# Substitutions in a minibinder for 5-formyltetrahydrofolate cyclo-ligase

The target is 5-formyltetrahydrofolate cyclo-ligase from unclassified Candidatus Omnitrophota.

Target sequence: MKHKIRKEIKRKFKAYSTLEKTRKSAIIRDKLFNEEEFKKAKVVMFYVSLKDEVDTYHMIDEALKAGKRVCVPVILKEEKRLIAGEIHNRFEDLESQHFGIYQPRQDRAKEVPLDDIDLVVVPGVAFDKKNIRLGRGHGYYDRFLSGLPRATKAFGLAFDFQIVEDLPQDPHDIPVWKIVSG

Starting binder: MEELIKELKGMSAHEQIIYLNNLYYHELPKDEPEEFAKAVEEMIEEMKRRGDPYLKVGEQILKKLQ

Folding the sequences together gives this model.
């Protein structure tokens, strides 16, 4: 079931133009930046967007310019988990990894404790009406979210076609606090 | 290509930055690169005229297209 949903969403992205993705990412950015929980957050974690995700590069730059502290995922492959790595300038602090994934340079990454993060912006392949998130199948965000303090809010960003009626739900799935879509 | 340029000129500043980020990180076109580079140059000139702080992104994209 989950792989069928991932395949369908990937097909929809194939028909989704760069211009449409750009316009909708700008709308979603506006909605996120107008959320009260986002406005008051001092330390925000953003995913670093892949091609088939709502763009976060601009959001990262603007959050930094507004005086927020920003962290992004750093994948610890040997431990099969991710941590929050602080960045100050995405052009200087991020580097390309395999498959075009960008994450902090090893010599620049400073781990931010989970207790210090006010808000986490998370990606997903799909979300449902119960705020359940379907990821890419590697479990990194599922494990990361399970370790967050209960007060820390996770916002999912999605294009409208990524919101489905009902996702298969495991007992350990952690719903996001809010989905910001457009 | 004229339709693309028209669409790019109609973008807000936020949309232009998001579009350039997508080009920089994900989708550099391989077909008709000279005409596409012209469109990007025009977008960058608009950013220069308005003093856009994200001009640096556009300049990096032009490097990649060359």
């Amino acid at each position: 079931m989950k792989h069928k949903i991932r395949k369908e969403i990937k097909r929809k992205f194939k028909a989704y133009s760069t211009l449409e993705k750009t316009r909708k990412s700008a709308i979603i950015r506006d909605k996120l930046f107008n959320e009260e929980e986002f406005k008051k957050a001092k330390v925000v974690m953003f995913y670093v967007s892949l091609k088939d995700e709502v763009d976060t590069y601009h959001m990262i730059d603007e959050a930094l310019k507004a005086g927020k502290r920003v962290c992004v995922p750093v994948i610890l492959k040997e431990e099969k988990r991710l941590i929050a790595g602080e960045i100050h300038n995405r052009f200087e602090d991020l580097e390309s990894q395999h498959f075009g994934i960008y994450q902090p340079r090893q010599d620049r990454a400073k781990e931010v404790p989970l207790d210090d993060i006010d808000l986490v912006v998370v990606p997903g392949v799909a979300f449902d009406k119960k705020n359940i998130r379907l990821g890419r199948g590697h479990g990194y965000y599922d494990r990361f979210l399970s370790g967050l303090p209960r007060a820390t809010k996770a916002f999912g960003l999605a294009f409208d076609f990524q919101i489905v009626e009902d996702l298969p739900q495991d007992p350990h799935d952690i719903p996001v606090w809010k989905i910001v879509s457009g | 290509m004229e339709e693309l340029i028209k669409e790019l000129k109609g973008m807000s500043a936020h949309e232009q930055i998001i579009y350039l980020n997508n080009l920089y990180y994900h989708e550099l076109p391989k077909d008709e690169p000279e005409e596409f580079a012209k469109a990007v140059e025009e977008m960058i000139e608009e950013m220069k005229r308005r003093g856009d702080p994200y001009l640096k992104v556009g300049e990096q994209i032009l490097k990649k297209l060359q």

All structures, and the binding outcomes drawn from them, are computed rather than measured.

## 1. V57T

Binder V57, in helix 4, rests against target F91. Versus the parent, meaning the best design so far, the V57T variant is predicted to be the weaker binder and is set aside. Its placement is uncertain, but trading a methyl for a hydroxyl may weaken a nonpolar contact in this background.

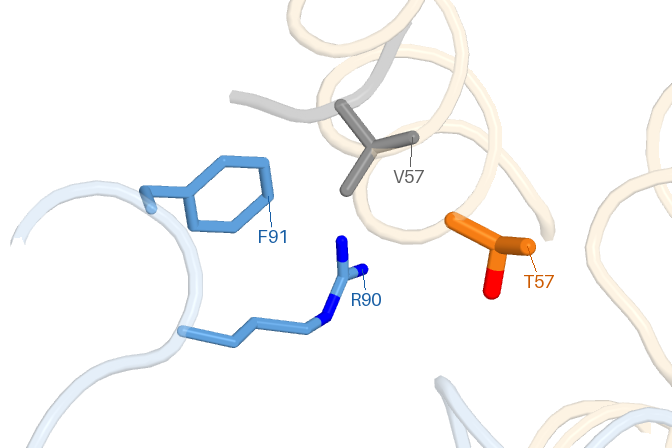
V57T near target R90 and F91, with the old side chain gray, the new one orange and target residues blue. In every panel, a dashed line is a polar contact in that particular model; the text follows the consensus of the predictions, so the two can differ.

## 2. H14R and E15A

In helix 2, binder H14 touches target R29 and hydrogen-bonds to target H58, while binder E15 meets target T22. Together, the substitutions reduce predicted binding. No reliable pose emerges. Arginine may be repelled by target R29, though shortening residue 15 could also matter.

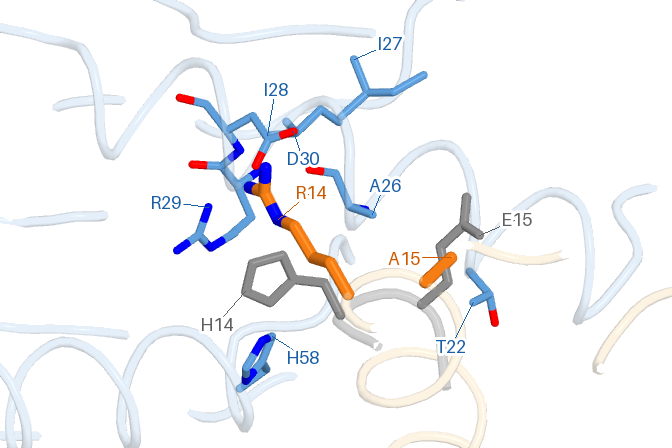
H14R and E15A near target T22, R29 and H58.

## 3. E7Q and L8G

In helix 1, binder E7 contacts target L19 and forms a salt bridge with target R23; binder L8 only grazes target L19. The variant is expected to associate about as readily as the parent, which is retained.

Both new residues merely brush target L19. The salt bridge and some contacts with target R29 and H58 disappear, while binder M11, N22 and L23 gain contacts with target L19, T22 and T18, respectively. These changes may offset one another.

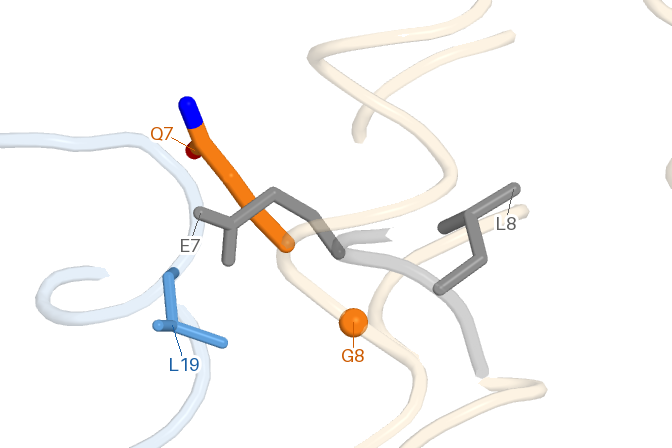
E7Q and L8G beside target L19.

## 4. E15K and E27V

Binder E15 lies against target T22. Binder E27, in the loop after helix 2, hydrogen-bonds to target T18 and pairs with target K21 and K51. In this model, the substitutions appear to leave the binder worse at binding. The new contacts are unresolved, but removing two negative charges and adding a positive one probably suits this basic surface poorly.

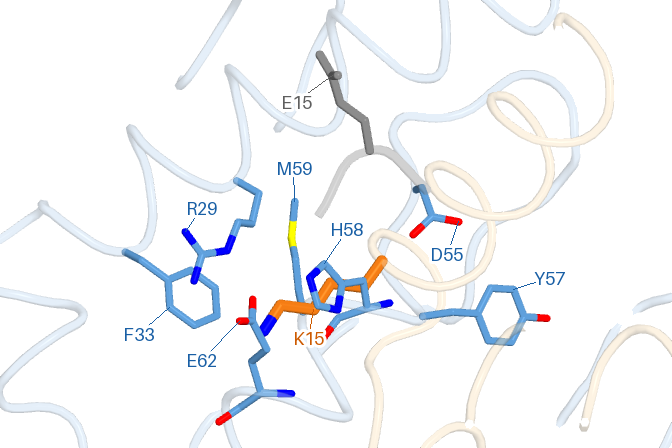
E15K overlaid on the parent's pose, with target R29, D55 and H58 among the residues drawn.

## 5. L8Y, I17N and I18Y

Binder L8 skims target L19, and binder I17 touches target H58. Binder I18 nestles among target T22, S25, A26, D55 and H58. Versus the parent, the triple variant is predicted to be the weaker binder. It lacks a dependable pose. Tyrosine may be too bulky at position 18, although the three effects cannot be separated.

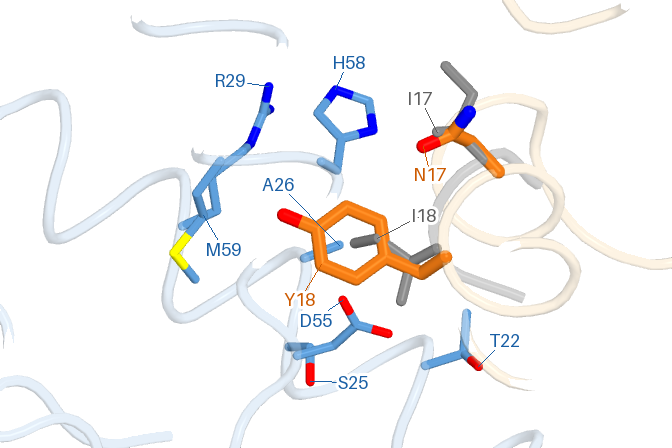
I18Y and I17N near target T22, S25, A26, D55 and H58.

## 6. N22T, V57T and Q60E

Binder N22 touches target T18 and hydrogen-bonds to target K21. Binder V57 meets target F91, while binder Q60 has no consistent partner. In this binder, the combination reduces computed binding. Its geometry is uncertain. T22 may fail to reproduce the hydrogen bond, but V57T alone already weakens this parent in the predictions.

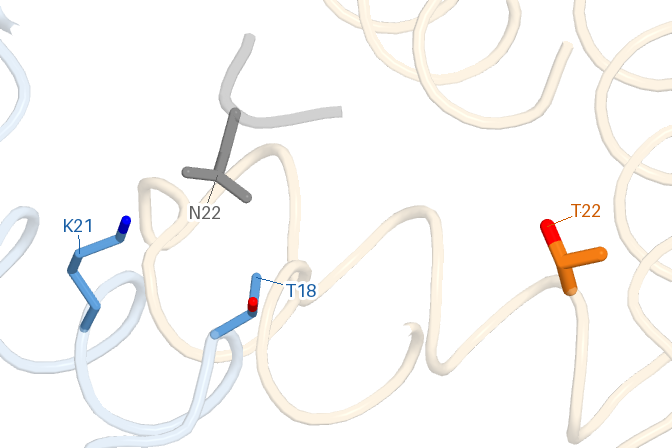
N22T beside target T18 and K21.

## 7. L28R

Binder L28 lies in the loop after helix 2 and makes no lasting target contact. The L28R variant is expected to associate more readily than the parent and takes its place. R28 also has no consistent partner, so the contacts do not explain the gain.

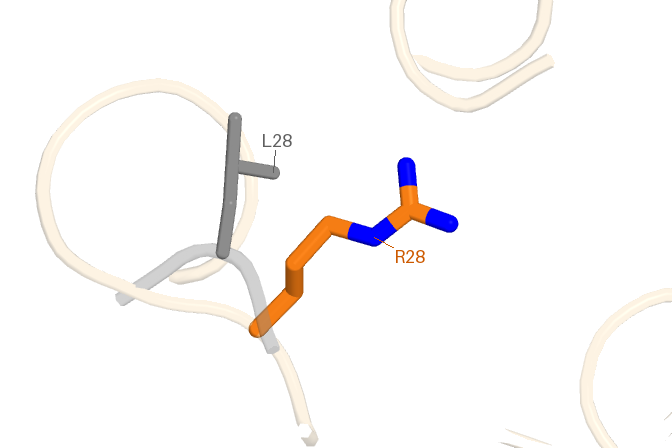
L28R, with no target residue close enough to draw.

## 8. M11L, I44V and V57T

Binder M11, in a loop, grazes target L19 and T22. Binder I44, in helix 3, has no regular target contact, and binder V57 meets target F91. In this model, the substitutions appear to improve binding, and all three are carried forward.

L11 settles against target L19, T57 keeps the contact with target F91, and binder K64 hydrogen-bonds to that residue's backbone. Binder E7 loses its contacts. Leucine's closer fit may contribute, but no substitution is isolated. V57T, unfavorable alone in trial 1, is tolerated or outweighed here.

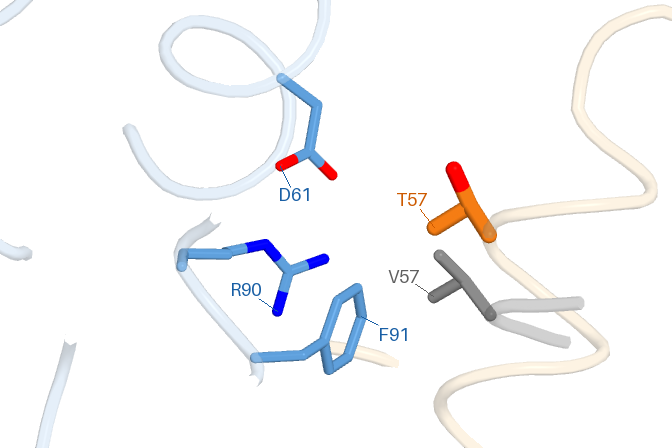
V57T near target D61, R90 and F91.

## 9. N21I, E27Y and Q60Y

Binder N21 lies against target Y57 and hydrogen-bonds to target R90. Binder E27 engages target T18, K21 and K51, and binder Q60 now touches target F91. Versus the parent, this variant is predicted to be a far weaker binder. It cannot be placed reliably. Losing both the amide at 21 and the charge at 27 is a plausible cause.

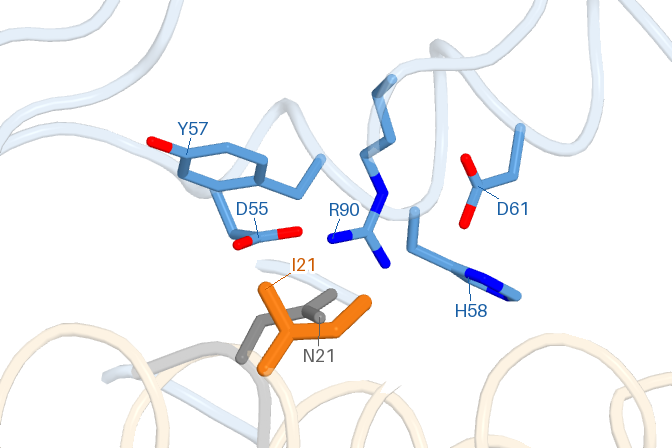
N21I near target Y57, H58 and R90.

## 10. H14F and Y54R

Binder H14 touches target R29 and hydrogen-bonds to target H58. Binder Y54, in a loop, also touches that histidine and hydrogen-bonds to target E62. Together, the substitutions sharply reduce predicted binding. The pose is unresolved, but phenylalanine cannot supply histidine's hydrogen bond, and arginine may fit poorly where tyrosine's ring sits.

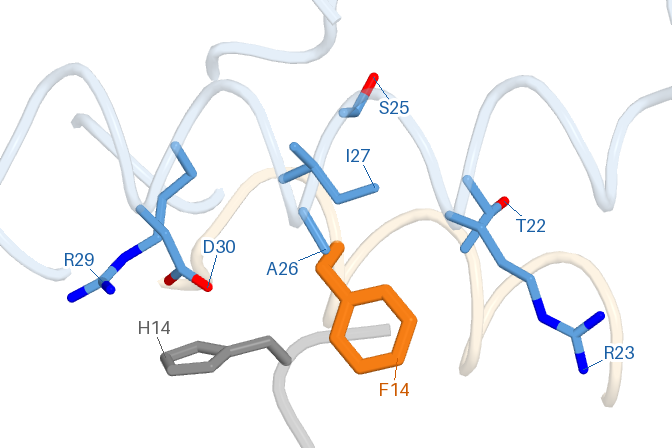
H14F near target A26, R29 and D30.

## 11. L11E

Binder L11 rests on target L19. The L11E variant is expected to associate far less readily than the parent. No trustworthy pose results. The likely cost is a carboxylate, which prefers water, replacing a nonpolar contact between two leucines.

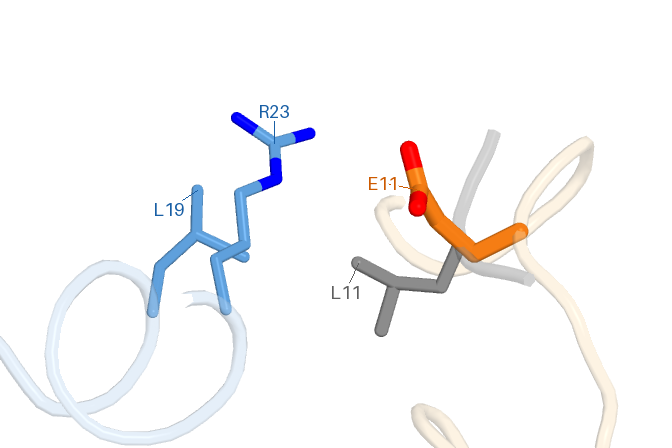
L11E beside target L19 and R23.

## 12. N21K and Y25L

Binder N21 and Y25, a helical turn apart, both touch target Y57 and hydrogen-bond to target R90; Y25 also reaches target Y102. In this model, the substitutions appear to leave the binder much worse at binding. The new contacts are unknown, but leucine lacks the hydrogen-bonding hydroxyl, and lysine may repel target R90.

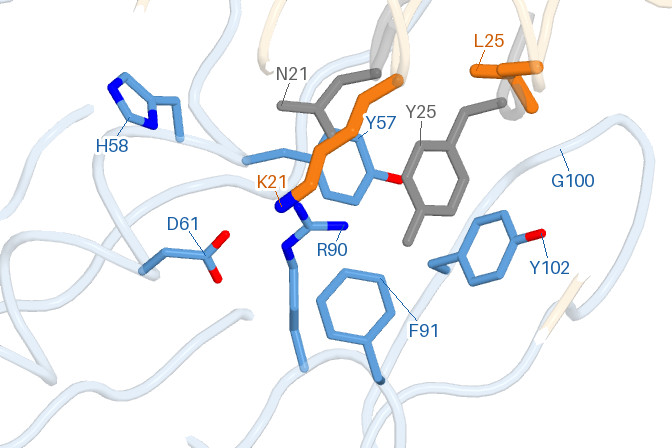
N21K and Y25L near target Y57, R90 and Y102.

## 13. S12N and Q60I

Binder S12, in a loop, has no persistent target contact, while binder Q60 leans on target F91. Versus the parent, the variant is predicted to be the stronger binder, and both substitutions are kept.

N12 finds no regular partner, and I60 stays against target F91, joined by binder Y24. Binder E7 regains its contacts, while binder H26 and E27 lose polar ones. Nonpolar packing around target F91 may help, though neither substitution is tested alone.

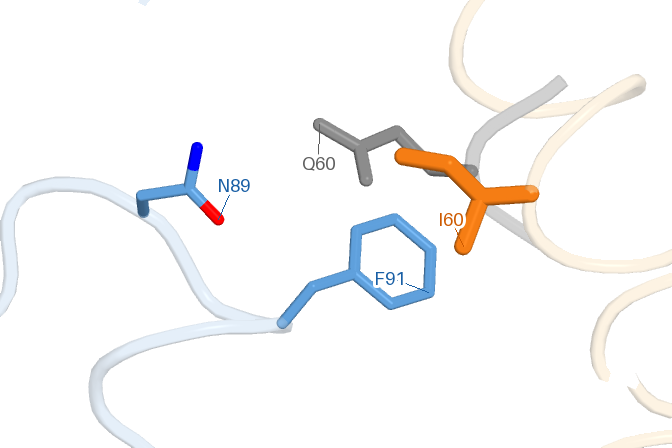
Q60I beside target N89 and F91.

## 14. D52S and I60Q

Binder D52 occupies a loop with no stable target contact; binder I60, which touches target F91, reverts to glutamine. In this binder, the pair boosts predicted binding, and the variant becomes the parent.

S52 likewise lacks a partner, and Q60 still meets target F91. Binder H26 and E27 recover hydrogen bonds to target S49 and T18, respectively, while binder E7 disengages and binder H14 loses its packing against target H58. The restored bonds may contribute, and isoleucine at 60 is evidently dispensable.

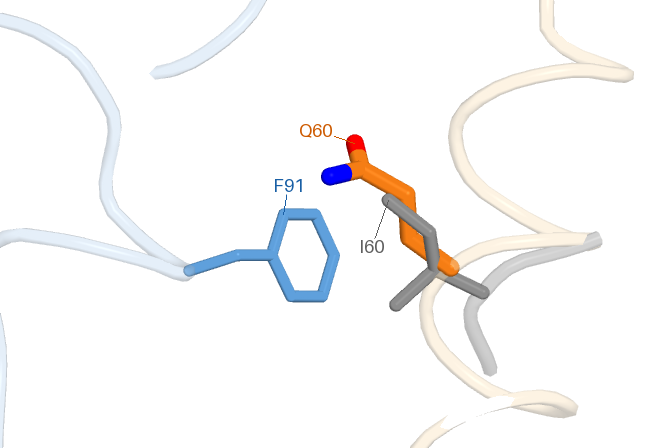
I60Q beside target F91.

## 15. N21M and H26E

Binder N21 engages target Y57 and R90. Binder H26 hydrogen-bonds to the backbone of target S49 and lies against target L50 and K51. The variant is expected to associate much less readily than the parent. Its placement is unclear. Methionine lacks the amide, and glutamate may be unable to replace histidine's backbone bond, despite the nearby target lysine.

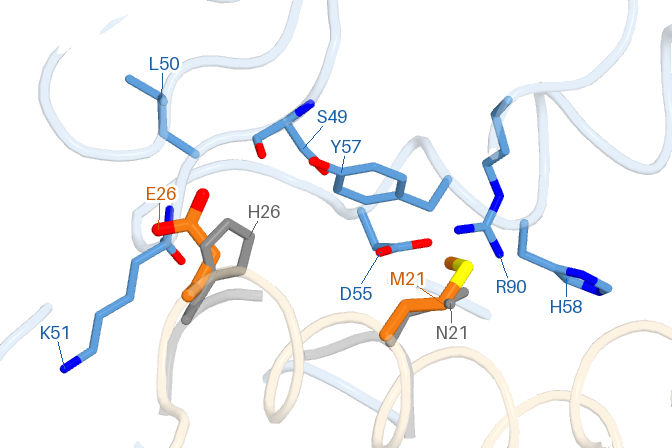
H26E and N21M near target S49, K51, Y57 and R90.

## 16. N21V, Y25M and H26W

Binder N21 and Y25 hydrogen-bond to target R90, and binder H26 to target S49. In this model, the substitutions appear to leave the binder far worse at binding. No dependable pose is found. Valine and methionine probably forfeit the bonds to target R90, while tryptophan may crowd the target loop.

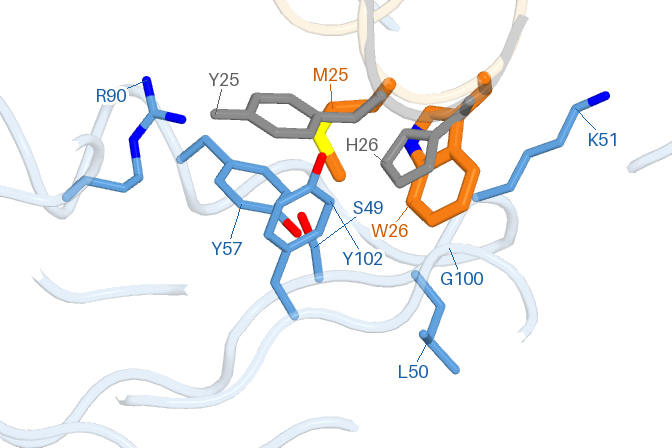
H26W and Y25M near target S49, L50, R90 and Y102.

## What the predictions favor

The best design comes from trial 14. It carries M11L, S12N, L28R, I44V, D52S and V57T, has a confidently modelled interface, and is predicted to bind far better than the start.

Final binder: MEELIKELKGLNAHEQIIYLNNLYYHERPKDEPEEFAKAVEEMVEEMKRRGSPYLKTGEQILKKLQ

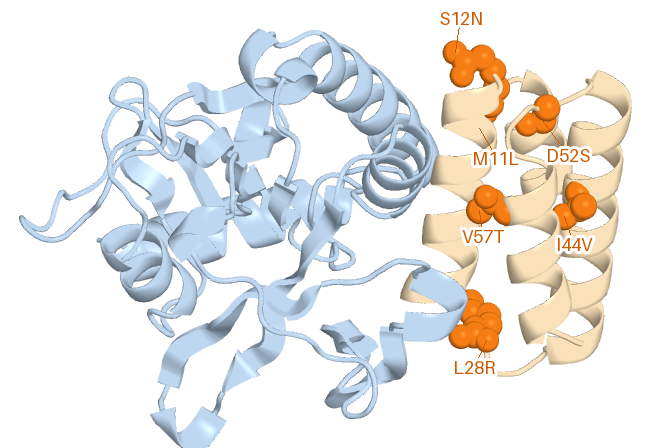
The final complex, with the target pale blue, the binder pale orange and side chains that differ from the start as orange spheres.

Binder helix 2 carries most of the interface. The predictions favor a compact hydrophobe at 18, surrounded by specific polar partners: histidine at 14 for target H58, asparagine at 22 for target K21, asparagine at 21 and tyrosine at 25 for target Y57 and R90, and histidine at 26 for the target S49 backbone. These preferences are inferred from combined substitutions.

On the flanks, the predictions favor leucine at 11 against target L19, an acid at 27 near the target lysines, and tyrosine at 54 for target H58 and E62. Helix 4 covers target F91 with more latitude in its side chains, and arginine at 28 helps for no evident reason. The predictions disfavor a negative charge at 11 and, less directly, extra bulk at 18, positive charge facing the target's basic residues, and loss of the hydrogen-bonding groups along helix 2.